Client: The site I want to bind, on a UspA domain-containing protein, mixes exposed valines, leucines and isoleucines with charged and polar groups. How does a minibinder cover the greasy surface while satisfying its polar neighbours?

The target is: MARTILIAVDSSESSYNAVRWVATFLLRTGDRIVILHVQPQPDLVQGVVAKDLPLDPEAIESIRTHISKLSRVTLQKCQDICQSFKFAAETKAEIGDPRTVICEEAAHLNADLLVMGSRGLGTLTRQLLGSVSSYCVHNAPVPVLVVRPVGAK

My 68-residue starting design is: SEEEKEAQRQRILERYEKQRRAIERARNRYVRKYGGEDPDDLEYMNEQFDQALEGLKDYAERKLRKVQ

The two are predicted to dock like this:
Amino acid sequence: MARTILIAVDSSESSYNAVRWVATFLLRTGDRIVILHVQPQPDLVQGVVAKDLPLDPEAIESIRTHISKLSRVTLQKCQDICQSFKFAAETKAEIGDPRTVICEEAAHLNADLLVMGSRGLGTLTRQLLGSVSSYCVHNAPVPVLVVRPVGAK
Amino acid sequence: SEEEKEAQRQRILERYEKQRRAIERARNRYVRKYGGEDPDDLEYMNEQFDQALEGLKDYAERKLRKVQ
Repeated sequence: MARTILIAVDSSESSYNAVRWVATFLLRTGDRIVILHVQPQPDLVQGVVAKDLPLDPEAIESIRTHISKLSRVTLQKCQDICQSFKFAAETKAEIGDPRTVICEEAAHLNADLLVMGSRGLGTLTRQLLGSVSSYCVHNAPVPVLVVRPVGAK
Repeated sequence: SEEEKEAQRQRILERYEKQRRAIERARNRYVRKYGGEDPDDLEYMNEQFDQALEGLKDYAERKLRKVQ
């Protein structure tokens, strides 16, 4: 009867807060925790720039390496959080548009719950959800839990 | 030589600046074309441009270190 809980994260404090919230209030013994980071598609920017000035091939490689490094750092931070609460989590990196990839992964894993922060970056408007969390609330094939920042009114 | 090293540093910085400006022009074109249509897509694309700029910066810094 183990649950599979998918947590979609980026490098934001909102995402890290969602991981802590799961560990504090939701986690049960035997739960399978999968933490997903969706890497941007680096070739999208390259294609747009190529119209004006092709980037050096080594610059393109550096961009790809930087993006991969950011994903690894983000997922390691999440693993460190999990370790501080004494549970293990699987981590996964995928490439693409977070909106569709997160929903697809929730289905693929047959997740019992998708957890995400309310916004990936700071909130600048009256919107309660960021674009990714809003999309997932409307489209994910599984229940979605959105963790709001503590103390934000 | 010292003069050769300085010339090499200047070429690296000039190329970096050209590529950085190209990335920023692409961002500006994107914002102009799509900036009012979908704020969430704009946020996603701005993250892409920021990451490209950081990767370009890291590349230039590594090349400069090799000149020593």

Consultant: The structures here are computed rather than measured, as is every verdict on whether a mutation helps, harms or preserves binding. Your first helix lies along target V48, V49, L53 and L55, with arginines reaching target D52 and D56. Your second runs from target R99 and S131, past P40 and V45, to the target helix carrying S62, I63 and H66. Each round is compared with the baseline, the best design so far.

Client: What does E43A do?

Consultant: It is about level by the score, so the baseline stays. Binder E43, in the second helix, gives up a salt bridge with target R119. The alanine rests against target L121, and binder D40 gains contacts with target G122 and T123, which may compensate.

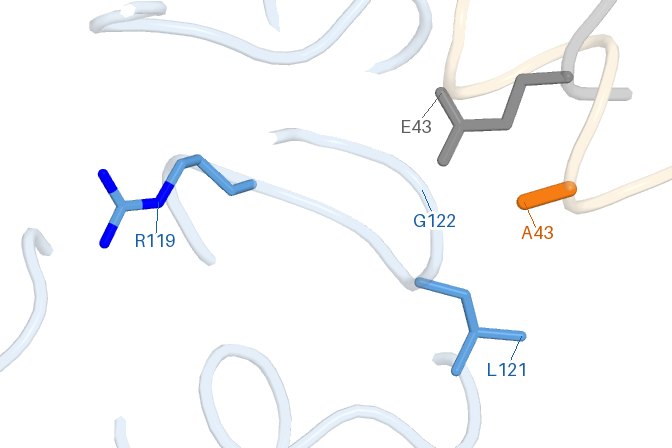
E43A beside target R119, L121 and G122, with the old side chain gray, the new one orange and target residues blue. Here and below, any dashes link polar atoms that lie close in one sampled model; some don't hold up in repeat predictions, and the text doesn't count them.

Client: How about K18W, Q19Y and G55T together?

Consultant: That round is far inferior by the score. In the baseline, binder K18 grazes target L53, binder Q19 hydrogen-bonds to target D56, and the backbone of binder G55 bonds to target S62. The variant cannot be placed reliably, so its contacts are unknown. Crowding by three bulkier side chains is plausible, but none can be singled out.

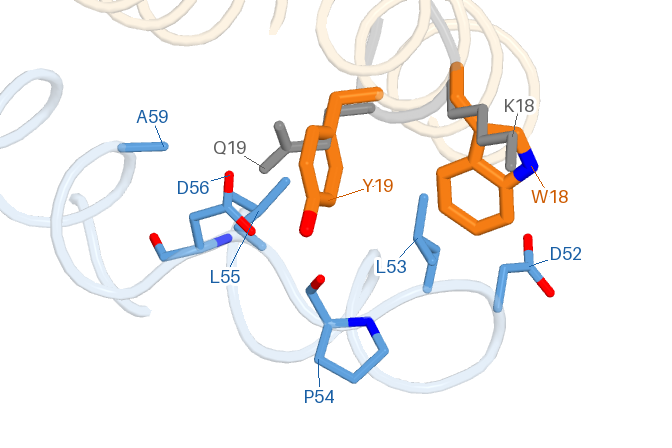
Q19Y and K18W laid onto the earlier design's pose, near target L53, L55 and D56.

Client: And D40E, L56Q and R62I?

Consultant: By the score, they are inferior. Binder E40 still touches target S131 but lacks the aspartate's hydrogen bond to its backbone. Binder I62 cannot replace the arginine's bond to target S62, and binder position 56 stays marginal. Losing these polar links may outweigh the new contacts of binder E43 with target G122 and T123.

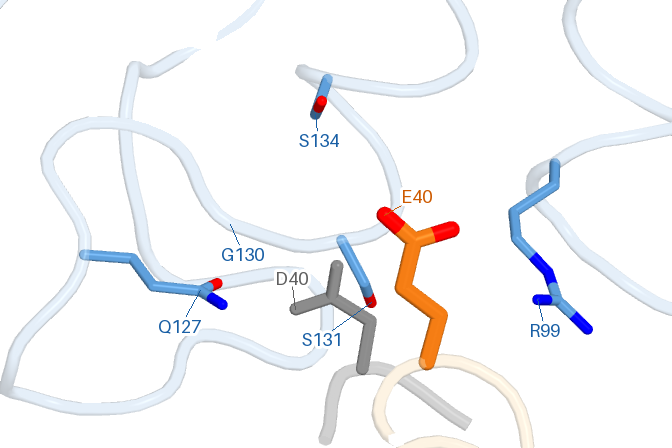
D40E with target R99, G130, S131 and S134.

Client: What happens with R25F, R29E and G55Q?

Consultant: The result is far inferior by the score, with no dependable placement. Binder R25 and R29, on the first helix, both form salt bridges with target D52. Removing both positive charges and adding a negative one could turn attraction into repulsion, though the loss of binder G55 might matter as much.

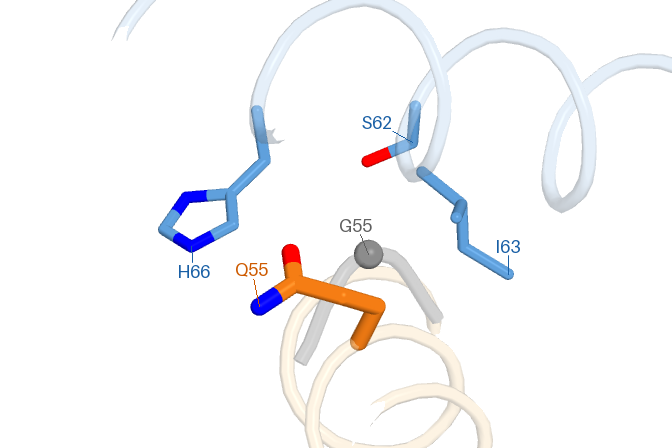
G55Q beside target S62, I63 and H66.

Client: Suppose the mutations are A26K, Q51M and G55L.

Consultant: That combination is inferior by the score, and the binder shifts. Binder K26 touches target V48 and L53, where alanine met V48 and V49. Binder M51 leaves target I67 and L70, while binder L55 lies against target I63, H66 and I67, without the glycine's backbone bond to S62. The leucine finds room, but in an arrangement that lacks several polar contacts of the first helix.

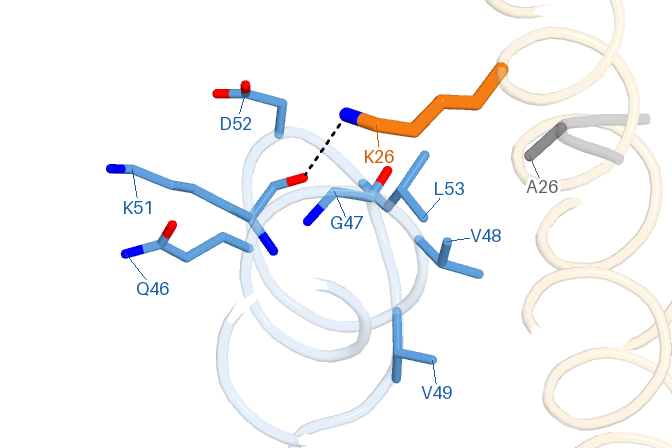
A26K among target V48, V49, D52 and L53.

Client: What about Q19K alone?

Consultant: It comes out inferior by the score. The lysine keeps contact with target L55 and forms a salt bridge with target D56, but loses the glutamine's hydrogen bonds to that residue's backbone and side chain. Binder R15 also lets go of target P54 and D56. Apparently the new charge displaces an existing partner while sacrificing well-aimed bonds.

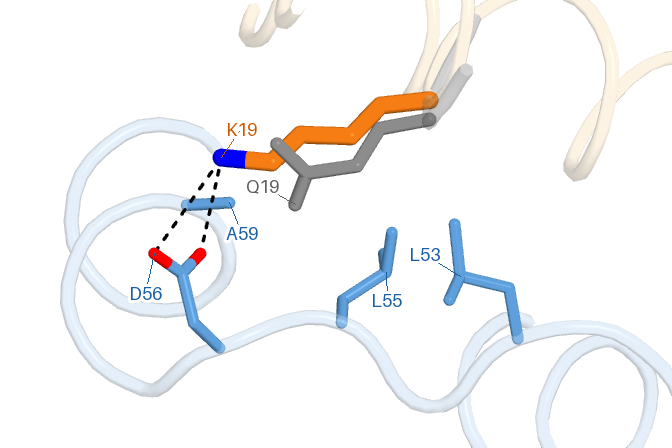
Q19K near target L53, L55, D56 and A59.

Client: How does A52M fare?

Consultant: The score is essentially unchanged, and the mutation is not kept. Methionine on the second helix touches target V45 and I63, just as alanine does. This hydrophobic spot seems to tolerate a longer side chain, although salt bridges to target D52 and R99 disappear elsewhere.

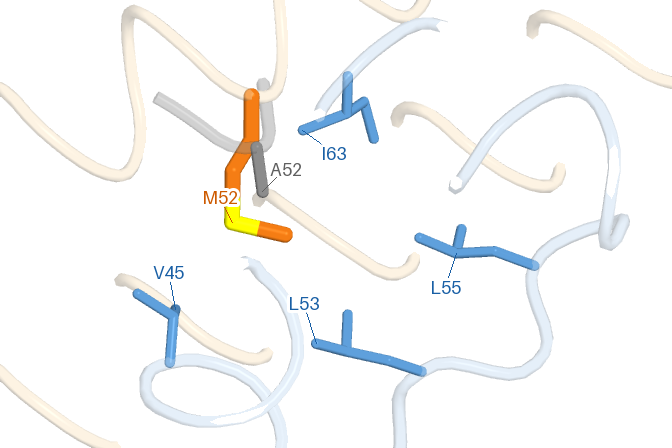
A52M with target V45, L53, L55 and I63.

Client: And Q19K combined with R25Y and A52E?

Consultant: Far inferior by the score, with no trustworthy complex to inspect. The mutations remove the binder's glutamine at target D56 and an arginine at target D52, and put a carboxylate where alanine met target V45 and I63. Burying that charge is probably costly, but this round does not isolate it.

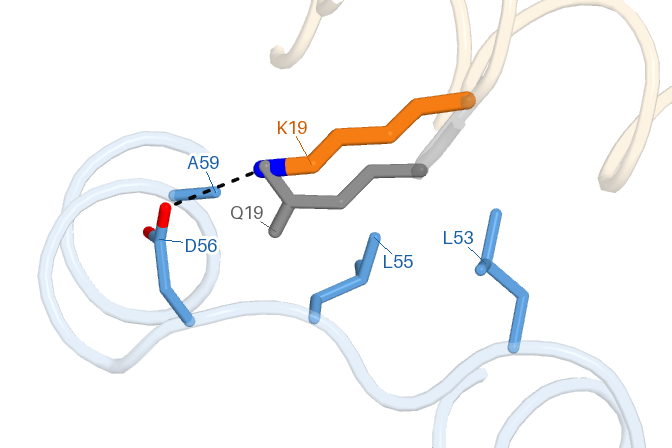
Q19K beside target L55, D56 and A59.

Client: What do Q19E, Q48E and F49L give?

Consultant: A design inferior by the score. Binder E19 keeps a bond to the backbone of target D56 but brings two negative charges together. Binder E48 still meets target P40, whereas binder L49 loses the phenylalanine's contact with target V45. Repulsion and shorter reach could both contribute.

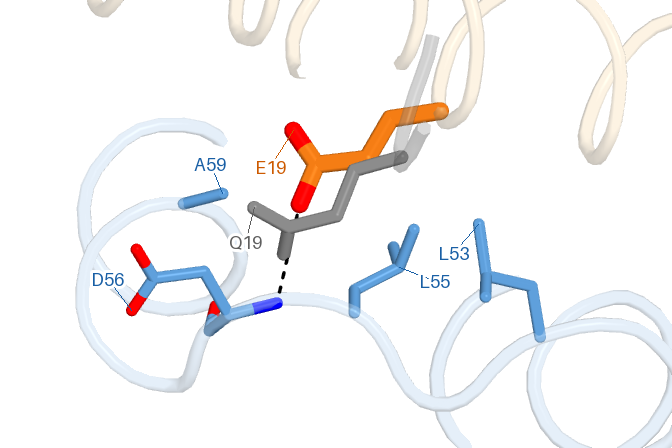
Q19E with target L53, L55 and D56.

Client: What does G55E do by itself?

Consultant: It is far inferior by the score. Binder G55 bonds through its backbone to target S62, and with glutamate there no reliable binding arrangement emerges. I infer that having no side chain lets the two helices approach closely, leaving little space or water for a charged group.

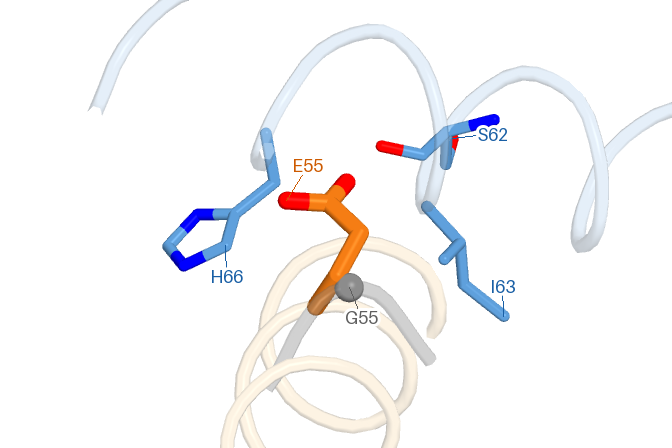
G55E next to target S62, I63 and H66.

Client: How about I23R, E43H and E54R?

Consultant: The score rates them inferior. Binder I23 sits against target V49 and L55, while arginine only skims that area, probably a poor home for a charge. Binder H43 trades the salt bridge with target R119 for contact with L121, and binder R54 stays on target H66. The binder moves, and its R15 loses target D56.

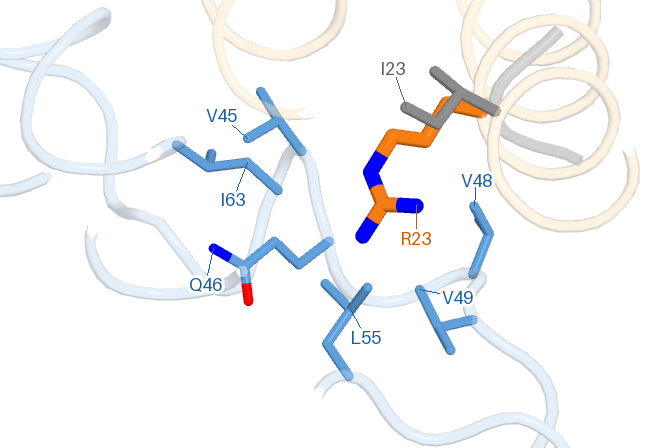
I23R among target V45, V48, V49, L55 and I63.

Client: What comes of R15N, A26M and D40N?

Consultant: This round is inferior by the score too. Binder N15 loses the arginine's hold on target P54 and D56, and binder M26 keeps target V48 but not V49. Binder N40 moves from target S131 to R119 and G120 as the binder repositions. The missing salt bridge is one possible cause among several.

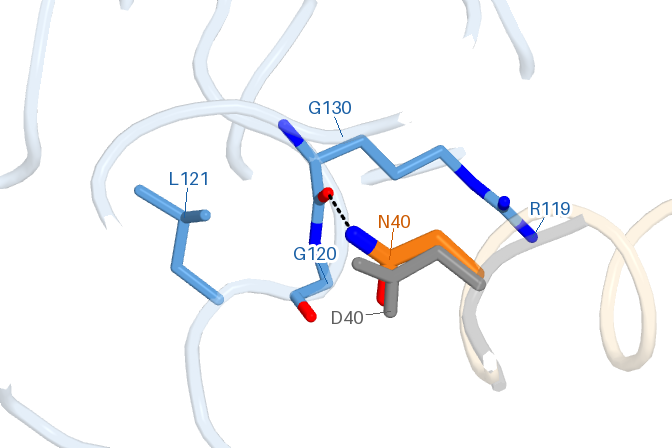
D40N near target R119, G120 and L121, with the old binder laid onto the new pose.

Client: And A22L, D40Y and G55W?

Consultant: They are far inferior by the score, and the binder's position is unresolved. Originally, binder A22 meets target L53, binder D40 meets target S131, and binder G55 meets target S62. All three grow, and tryptophan in place of glycine could well obstruct the helices, though the blame cannot be divided.

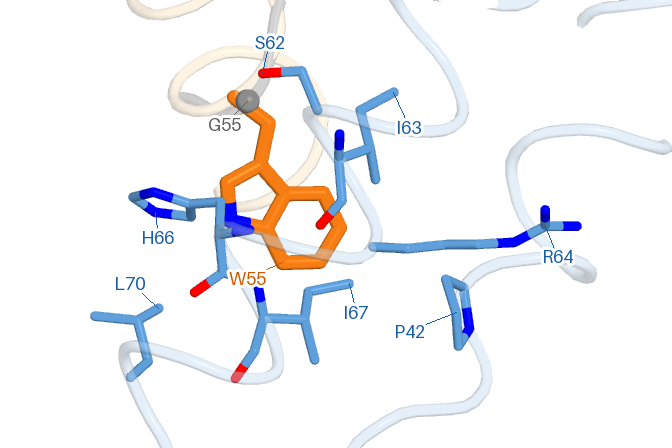
G55W laid onto the earlier design's pose, near target S62, I63, H66 and I67.

Client: What about Y59W?

Consultant: It is far superior by the score and becomes the baseline. Toward the end of the second helix, tryptophan keeps the tyrosine's packing against target E58, A59 and S62 and its backbone bond to S62, giving up the hydrogen bond to E58. Binder K63 now forms a salt bridge with target E58, and binder K18 settles against target L53, although two polar contacts of the first helix lapse. The broader ring probably covers this stretch of target helix more effectively.

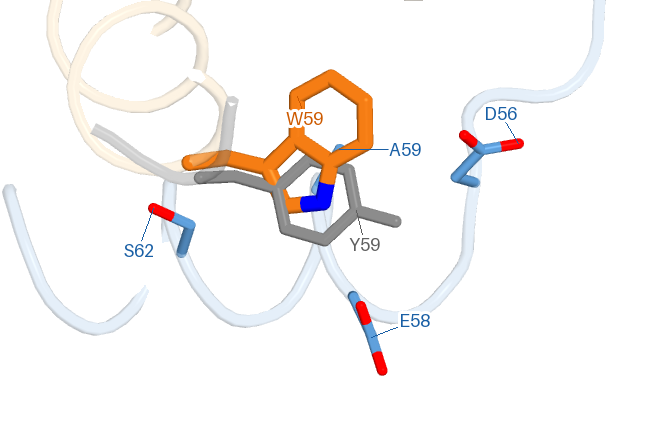
Y59W with target D56, E58, A59 and S62.

Client: From that baseline, what do F49Y, R62A and Q68N do?

Consultant: By the score, the variant is far inferior. Binder Y49 loses target V45, binder A62 loses the bond to target S62, and the binder shifts. Its terminal residue 68 has no lasting contact either way. A hydroxyl may be unwelcome beside the valine, but the missing arginine could also be responsible.

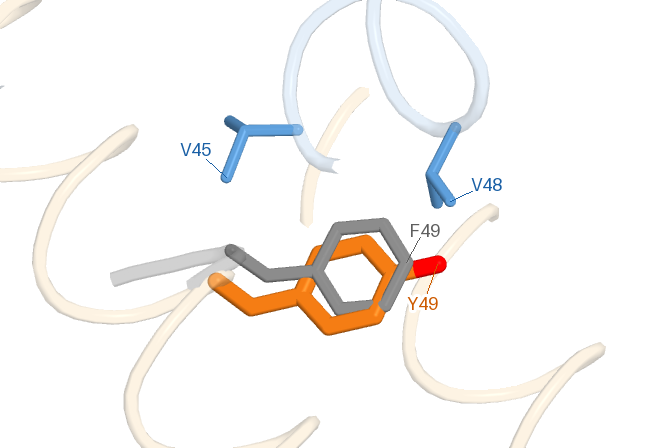
F49Y beside target V45 and V48.

Client: How do D40Q, Q48H and D50T fare?

Consultant: They are superior by the score, so all three join W59 in the baseline. Binder Q40 keeps touching target S131 and adds packing and a hydrogen bond with target R99. Binder H48 extends the glutamine's contact with target P40 to Q41 and L44, and bonds to the backbone of Q41. Binder position 50 has no consistent partner before or after, and binder E43 loses target R119. The added contacts at 40 and 48 plausibly explain the gain, but no mutation is isolated.

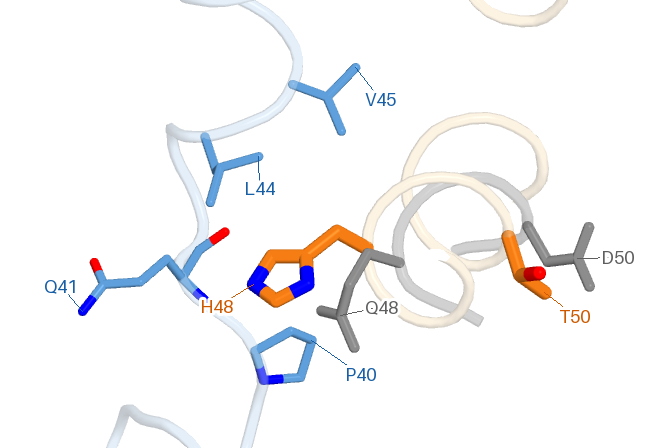
Q48H and D50T with target P40, Q41, L44 and V45.

Client: What is the effect of K18M?

Consultant: It is far inferior by the score. Lysine and methionine both lie against target L53, so the local contacts do not explain it. Elsewhere, binder I23 loses target V45 and binder Q40 loses target R99, for no evident reason.

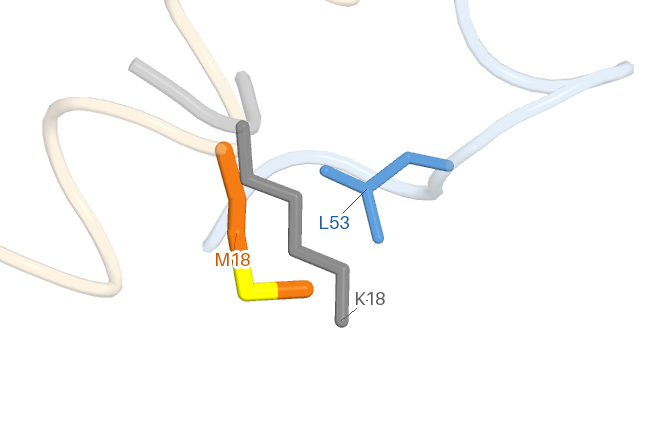
K18M next to target L53.

Client: And Q19M?

Consultant: Again the score is far inferior. Binder Q19 touches target L53, L55 and D56 and hydrogen-bonds to both the backbone and side chain of D56. Methionine merely rests against target D56 and A59, and binder Q40 again loses target R99. Similar length seems no substitute for an amide that can both donate and accept hydrogen bonds.

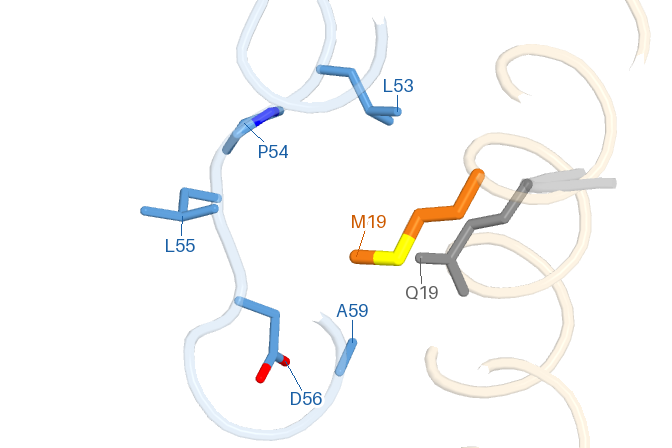
Q19M among target L53, L55, D56 and A59.

Client: What does Q51S do?

Consultant: It is inferior by the score. Binder Q51 spans target P40, H66 and I67, while serine makes only a hydrogen bond to the backbone of H66. Binder R29 also loses its salt bridge with target D52. The new bond apparently does not repay the lost coverage.

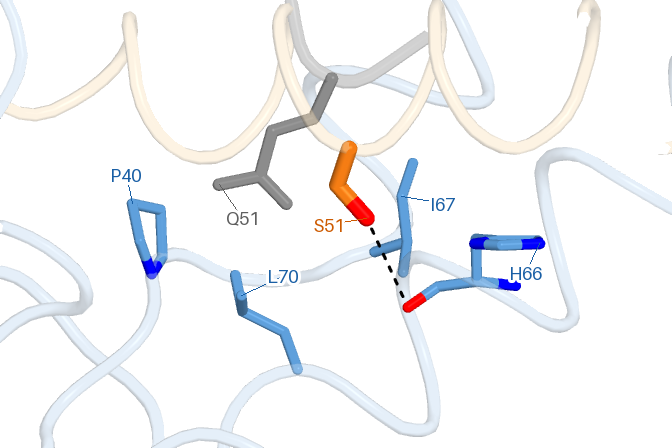
Q51S with target P40, H66, I67 and L70.

Client: Which design is best overall?

Consultant: The one carrying D40Q, Q48H, D50T and Y59W. It is far superior to the start by the score, and its interface is predicted with confidence.

Its sequence is: SEEEKEAQRQRILERYEKQRRAIERARNRYVRKYGGEDPQDLEYMNEHFTQALEGLKDWAERKLRKVQ

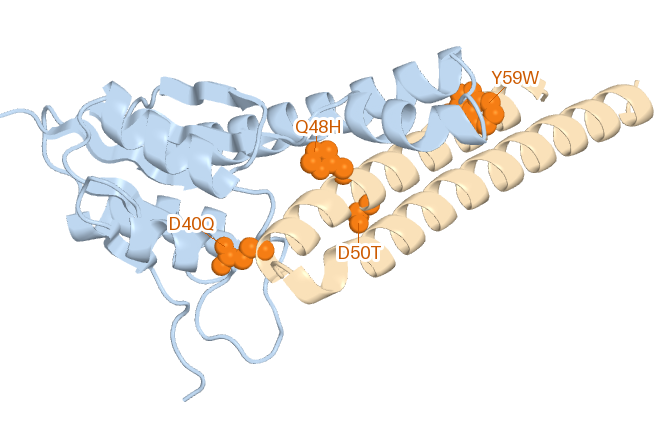
The whole final complex, with the target pale blue, the binder pale orange and side chains that differ from the start as orange spheres.

Client: So what does this target want from a binder?

Consultant: On the binder's second helix, the predictions most clearly favor tryptophan at 59, against target E58, A59 and S62. They favor glycine at 55, since every variant replacing it falls behind, although only glutamate appears alone. Binder Q51 is preferred to serine for reaching target P40, H66 and I67, and binder position 52 accepts alanine or methionine against target V45 and I63. Support for binder Q40, H48, F49 and R62 comes only from combined mutations.

On the first helix, the predictions favor glutamine at 19 to hydrogen-bond with target D56, and lysine over methionine at 18 for reasons that remain unclear. Combined rounds also support a hydrophobic binder I23 against the target's valines, with binder R15 and R29 facing target D56 and D52. For predicted binding, avoid crowding binder position 55, putting charge on the greasy patch, or trading the amide at 19 for a charged or purely hydrophobic side chain.